Designing an antibody against the UPF0125 protein HNR38_000361

The surface to be covered on HNR38_000361, a UPF0125 protein from Gammaproteobacteria, spans several strands and their neighbouring loops. It mixes small, aliphatic and aromatic side chains with charges of both signs.

The target sequence, possibly one domain of the protein: MQVEVAYARPDKQRIVPVKVPEGTTVLEAVKLSGITEVFPEIEPDAIDMGIFGKVVKSPSEQALREGDRIELYRPLKIDPKQARLNRARKKG

The starting antibody Fv, with heavy and light variable domains: VH: QVQLVQSGAEVKKPGASVKVSCKASGYTFTKYGIHWVRQAPGQGLEWMGYIIHIGGFTKYNEKFRGKATMTSDTSASTAYMELSSLRSDDTAVYYCARLSDSGPSFGYWGQGTTVTVSS VL: DIVMTQSPSTLSASVGDRVTITCKASQDISKYLAWYQQKPGKAPKLLISDASTLQSGVPSRFSGSGSGTEFTLTISSLQPDDFATYFCQQYYFRDPTFGQGTKLEIK

The predicted pose of the binder on its target:
Amino acid sequence: MQVEVAYARPDKQRIVPVKVPEGTTVLEAVKLSGITEVFPEIEPDAIDMGIFGKVVKSPSEQALREGDRIELYRPLKIDPKQARLNRARKKG
Amino acid sequence: QVQLVQSGAEVKKPGASVKVSCKASGYTFTKYGIHWVRQAPGQGLEWMGYIIHIGGFTKYNEKFRGKATMTSDTSASTAYMELSSLRSDDTAVYYCARLSDSGPSFGYWGQGTTVTVSS
Amino acid sequence: DIVMTQSPSTLSASVGDRVTITCKASQDISKYLAWYQQKPGKAPKLLISDASTLQSGVPSRFSGSGSGTEFTLTISSLQPDDFATYFCQQYYFRDPTFGQGTKLEIK
């Protein structure tokens, strides 16, 4: 089956098509895609992943559907001072 | 308890811009992107694209590329869509939507924002 | 793009009737189809996902069936609250597309 793996930074975006067997998980497809060769900062075992704008709870257990686009969500970079301010304002 | 509350109706002249807001509550804003859907008067629904609030990833329906610009403010739990170079055929109701908890269908919708473009 | 075609465009019916609305996809979309209800001036409301899965809070008189290219929404006994426009939507591939809508009117 064919799926896609997408990652974007403000300056660069890539969508990589990947052919995978039936029953392939989100995490497996990301590792098979080679997207880390384009974006070495991606840590597949740590990055948040989603499908069509919804975060996947367990990428290692979530099976894919034909035509799914896996999205790799770049972590927000917040300096320590701003992070403390955000925590003081954030609800639960 | 998930709510999407949109900004009010807008009346604009051709050539102007408009920025519609969609304020989210009742869930972790960064866990779901916001999708935008257009409905012209008496017409069906058209998916325009979505934004992921982590990292600013956007995907546009090619029909709306260059017309729509989607942004968000994570600290305010608010997504925005700006329409540029407005024309009379941009007159429509614009909805923000979020995916269902269980799958890639749209389980949650804003109330809609009517944008009217007239001279 | 996957084109979704609904029929009929307008359907007139009476309270208590059984009604069926059809949706045809231009290619095989497996079961990845949703149905929405929209009342005038209101946002769409999700009724059914994955062709046949009834959403929480949706009355059991609504049902969906089909797979591949042909899908149906059925209302087993029409109620006054059911007069609305209905849309199908595919989410099988990348960019979702909607049917043009079916307006269900009181006879």

On the target, the strands contribute A6, A8, Q13, I15, R69 and E71, while the loops contribute D48, I51 through V55, R65, D68, Y73, R74 and L76. Antibody residues are marked heavy or light and numbered sequentially along each chain. All structures and binding effects here are computed estimates, not measurements.

Each variant is built on the template, the best design so far, and compared with it. The starting template has no reliable placement on the target, so what its residues touch is unknown.

What does heavy H35E, in CDR-H1, do to binding?

Prediction: It weakens binding. The variant has no reliable placement either, but an acid may be a poor substitute for a largely neutral ring.

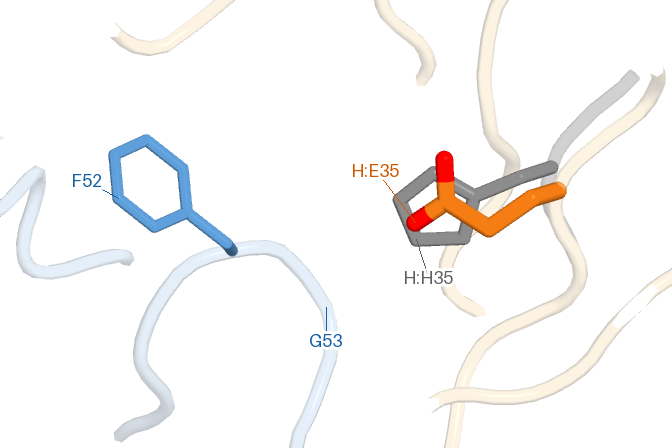
Heavy H35E is shown with the old side chain in gray, the new one in orange, and target F52 and G53 in blue. In every panel, a dashed line is a polar contact in that particular model; a bond that most other predictions lack is treated as absent in the text.

How does heavy L99Y, in CDR-H3, change binding to the target?

Prediction: It erodes binding. No contacts can be assigned, though the larger, stiffer tyrosine may fit less easily than leucine.

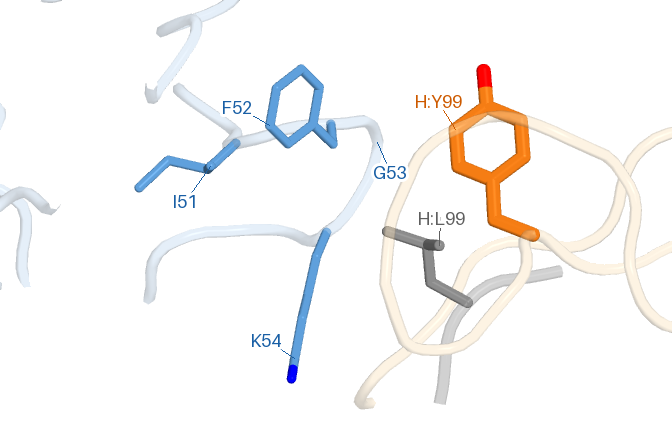
Heavy L99Y is shown with target I51, F52, G53 and K54.

Does heavy G55R + heavy S102T, in CDR-H2 and CDR-H3, damage binding?

Prediction: It does; binding suffers. One mutation replaces a flexible glycine with a long, positive side chain and the other adds a methyl group. Their effects cannot be separated.

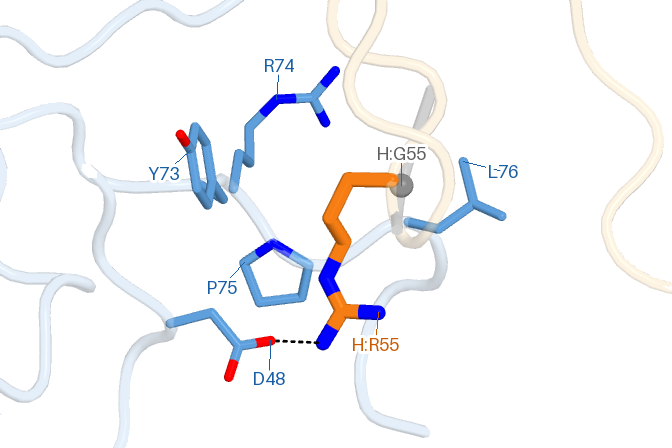
Heavy G55R is shown with target D48, Y73, R74 and L76, the old binder laid onto the new pose.

What does heavy I52L + heavy D101S, also in CDR-H2 and CDR-H3, do to binding?

Prediction: It weakens binding. The pair reshapes a hydrophobic side chain and removes a negative charge, and either change could be responsible.

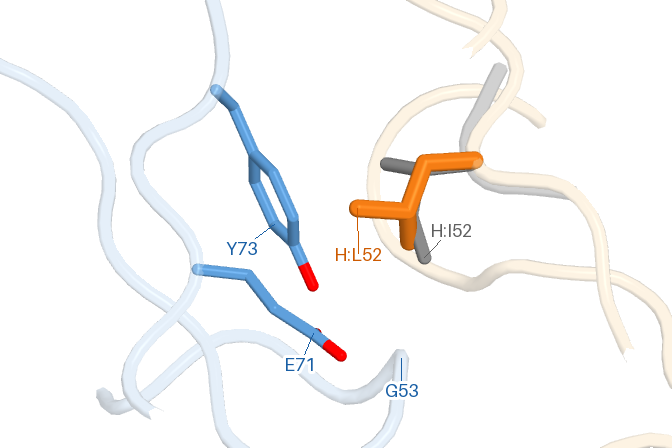
Heavy I52L is shown with target G53, E71 and Y73.

How does heavy I52L alone change binding?

Prediction: It erodes binding. Leucine and isoleucine are the same size, so the position of the branch probably matters. This mutation could account for the previous result, leaving the effect of heavy D101S open.

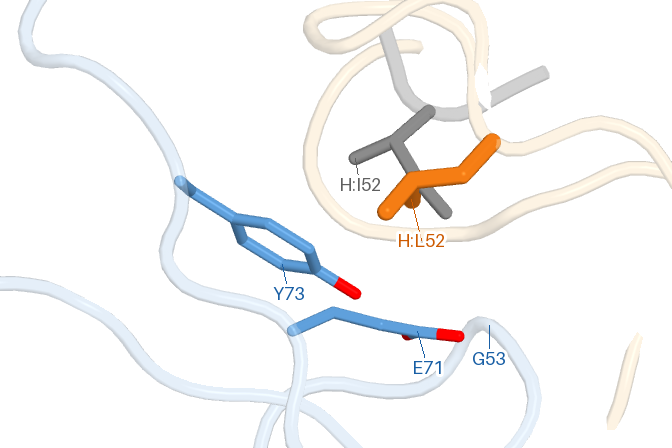
Heavy I52L appears alongside target G53, E71 and Y73.

Does heavy S102T + light Y32D, in CDR-H3 and CDR-L1, damage binding?

Prediction: It does; binding suffers. Trading an aromatic ring for a short acid is the more drastic change, but heavy S102T appears in another unfavourable pair, so neither can be singled out.

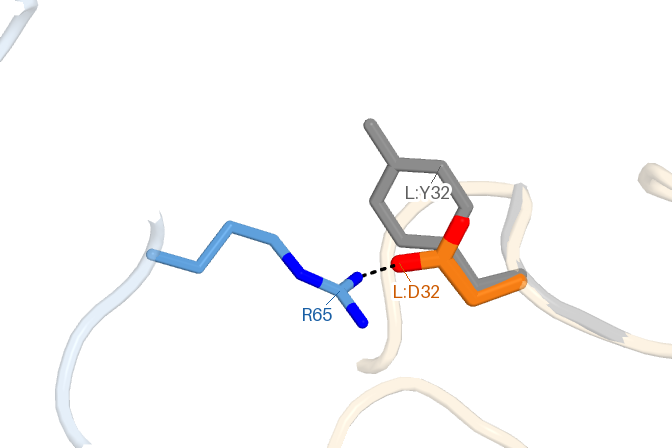
Light Y32D is shown with target R65, the old binder laid onto the new pose.

What does heavy I52L + light R94W, in CDR-H2 and CDR-L3, do to binding?

Prediction: It weakens binding. Heavy I52L is unfavourable by itself, so this says little about replacing the positive arginine with a bulky, neutral tryptophan.

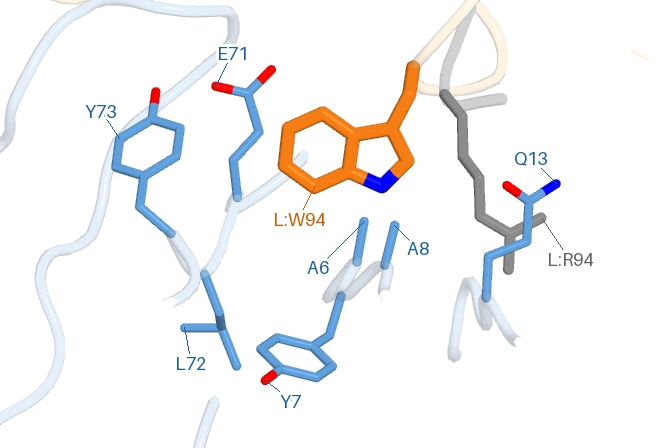
Light R94W is shown with target A6, A8, Q13, E71 and Y73, the old binder laid onto the new pose.

How does heavy G33T, in CDR-H1, change binding?

Prediction: It erodes binding. Glycine permits close approaches and backbone angles that a branched threonine resists, and the loop may need that freedom here.

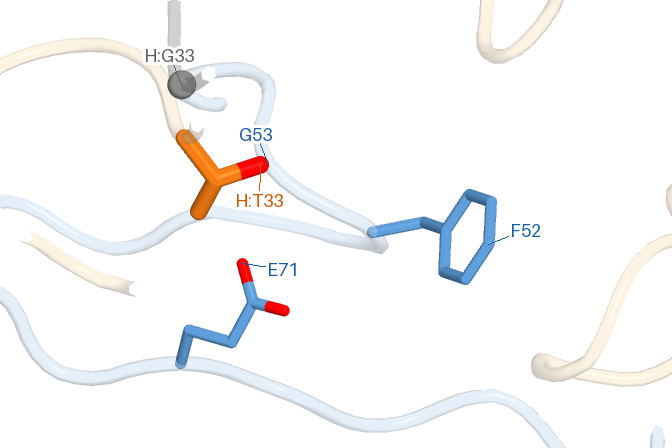
Heavy G33T is shown with target F52, G53 and E71.

Does light P96S, in CDR-L3, damage binding?

Prediction: It doesn't; binding is about the same. A small polar residue seems tolerated, though neither design has a dependable pose. The template keeps its proline.

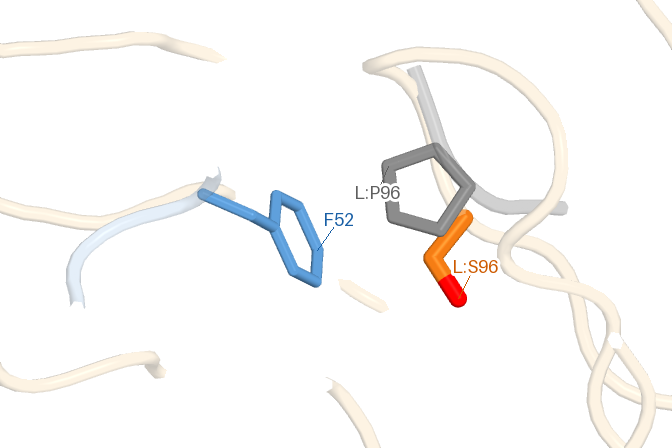
Light P96S is shown with target F52.

What does heavy Y50N + heavy G55R, both in CDR-H2, do to binding?

Prediction: It weakens binding. The loop loses a broad aromatic face at one position and gains bulk and charge at another. No trustworthy contacts show which matters more.

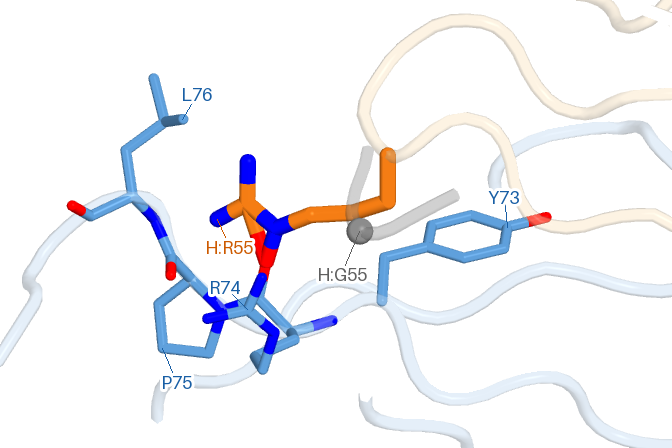
Heavy G55R is shown with target Y73, R74, P75 and L76.

How does heavy D101Y + light R94N, in CDR-H3 and CDR-L3, change binding?

Prediction: It erodes binding. Each loop gives up a charge and changes shape, so the cause remains unresolved.

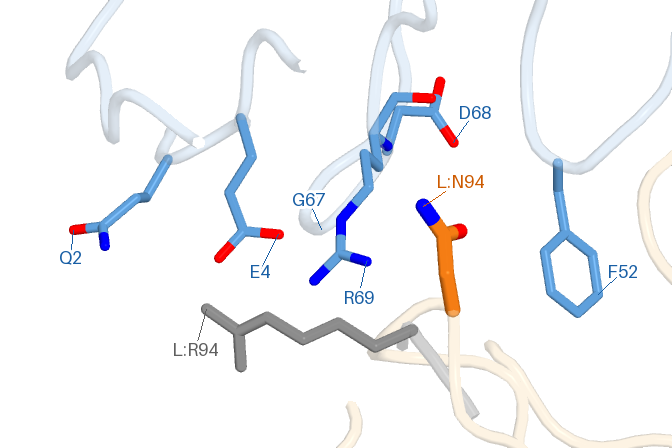
Light R94N is shown with target Q2, E4, F52, G67, D68 and R69.

Does heavy G103D + heavy F106V, both in CDR-H3, damage binding?

Prediction: It does; binding suffers. Losing the glycine may restrict the loop, and shrinking the phenylalanine may remove support at its base, but neither mutation is tested alone.

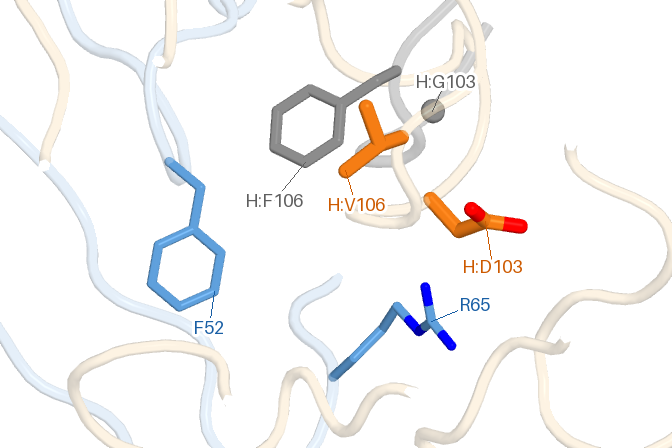
Heavy G103D + heavy F106V is shown with target F52 and R65.

What does heavy L99Q + heavy S102F, in the same loop, do to binding?

Prediction: It weakens binding. Together with heavy L99Y, this is consistent with a preference for leucine at heavy 99, although the bulky new phenylalanine could also be at fault.

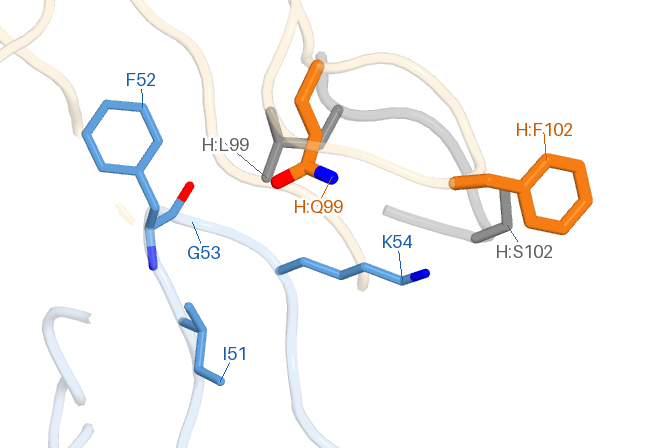
Heavy L99Q + heavy S102F is shown with target I51, F52, G53 and K54.

How does light R94E, a charge reversal in CDR-L3, change binding?

Prediction: It erodes binding. This variant isolates the position and suggests that arginine's charge or reach is useful, which also fits the pairs containing tryptophan or asparagine there.

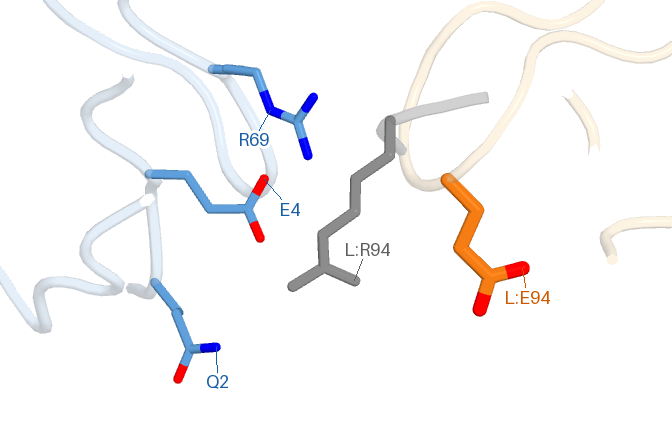
Light R94E is shown with target Q2, E4 and R69.

Does heavy F57L, in CDR-H2, damage binding?

Prediction: It doesn't; binding improves greatly. The antibody now takes a credible pose, with heavy L57 resting against target A6, A8, Q13 and E71. Leucine stays hydrophobic but is smaller and more adaptable than phenylalanine, so it probably settles onto these strands where a rigid ring cannot. This variant becomes the template.

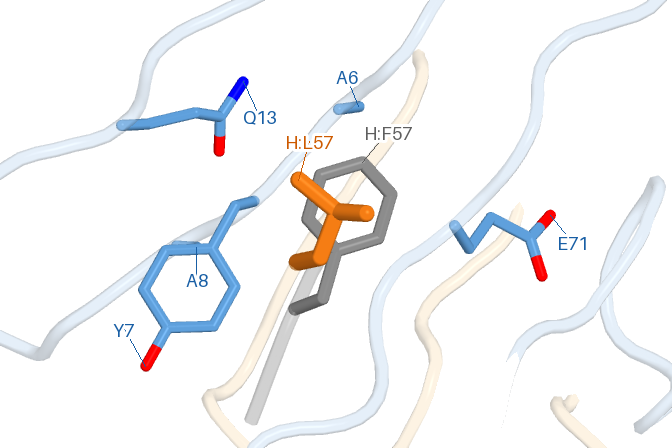
Heavy F57L is shown with target A6, Y7, A8, Q13 and E71.

In the template, heavy Y32 in CDR-H1 lies against target K54, and light F93 in CDR-L3 against target E66. What does heavy Y32G + light F93T do to binding?

Prediction: It strengthens binding. Heavy G32 only grazes target G53, K54, V55 and Y73, and light T93 just brushes target R65. Elsewhere, heavy T30 gains contact with target L76, heavy K31 with target D48, and heavy L99 with target K54. Heavy K31 gives up its packing and backbone hydrogen bond with target V55, and heavy L57 leaves target E71.

Removing bulk seems to let neighbouring residues reseat, though this pair alone cannot show which mutation helps. Both are carried into the template.

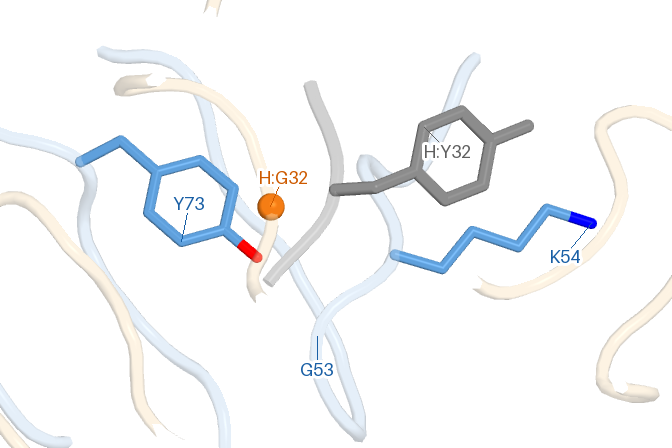
Heavy Y32G is shown with target G53, K54 and Y73.

Heavy G32 makes only glancing contact with target G53, K54, V55 and Y73. How does heavy G32Y, with light T93 retained, change binding?

Prediction: It erodes binding. The tyrosine again lies against target K54, and heavy K31 recovers its packing and backbone hydrogen bond with target V55. However, heavy T30 loses target L76, heavy K31 loses its packing against target D48, and heavy I54 loses target Y73. The ring apparently costs its neighbours more than it contributes. The template keeps glycine, and the separate effect of light F93T remains unknown.

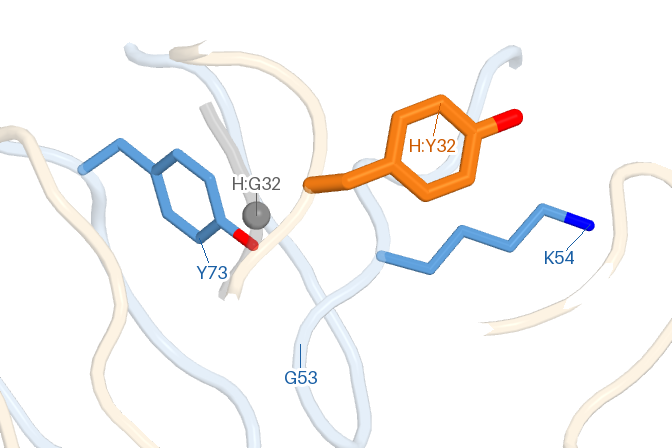
Heavy G32Y is shown with target G53, K54 and Y73.

The best design overall carries heavy Y32G + heavy F57L + light F93T. It is predicted to bind far better than the start, with moderate confidence in the modelled interface.

Its sequence: VH: QVQLVQSGAEVKKPGASVKVSCKASGYTFTKGGIHWVRQAPGQGLEWMGYIIHIGGLTKYNEKFRGKATMTSDTSASTAYMELSSLRSDDTAVYYCARLSDSGPSFGYWGQGTTVTVSS VL: DIVMTQSPSTLSASVGDRVTITCKASQDISKYLAWYQQKPGKAPKLLISDASTLQSGVPSRFSGSGSGTEFTLTISSLQPDDFATYFCQQYYTRDPTFGQGTKLEIK

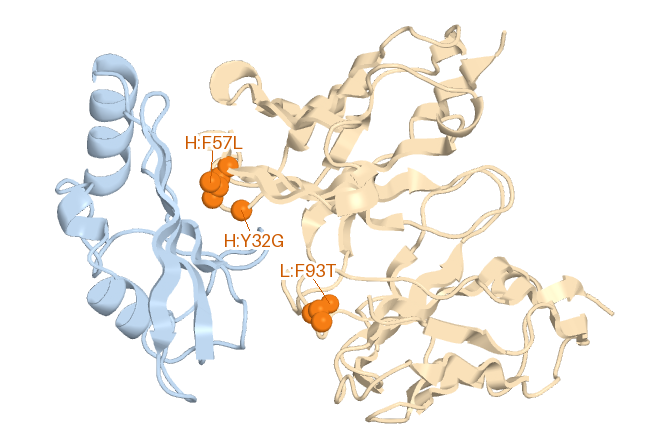
The whole final complex is shown with the target in pale blue, the antibody in pale orange, and the side chains that differ from the start as orange spheres.

The predictions favour a binder that surrounds target F52 with rings and other nonpolar surface, supplied here by heavy H35, W47, Y50 and L99 and light R94 and P96. Hydrogen bonds secure the same target loop: heavy H35 reaches the backbone of target F52, heavy G33 pairs backbone to backbone with target G53, and the backbone of heavy D101 meets target K54. Glycine is preferred at heavy 32 and 33, probably because it allows a close approach.

Across the strands and the adjoining loop, the predictions favour medium-sized aliphatic side chains. In the final model, heavy L57 covers target A6 and I15, heavy I52 meets target E71 and Y73, and heavy I54 lies along target Y73, R74 and L76.

Positive side chains suit two of the target's acids, with salt bridges from heavy K31 to target D48 and from light R94 to target D68, the latter despite the like charge of nearby target R65. Heavy Y50 hydrogen bonds to target E71. The backbone of heavy T58 engages target R69, and those of light Y91 and Y92 engage target R65.

The single mutations argue against tyrosine at heavy 32 or 99, phenylalanine at heavy 57, threonine at heavy 33, leucine at heavy 52, and glutamate at heavy 35 or light 94. On this surface, the predictions often favour a smaller side chain over a large ring, even when that ring makes a contact of its own.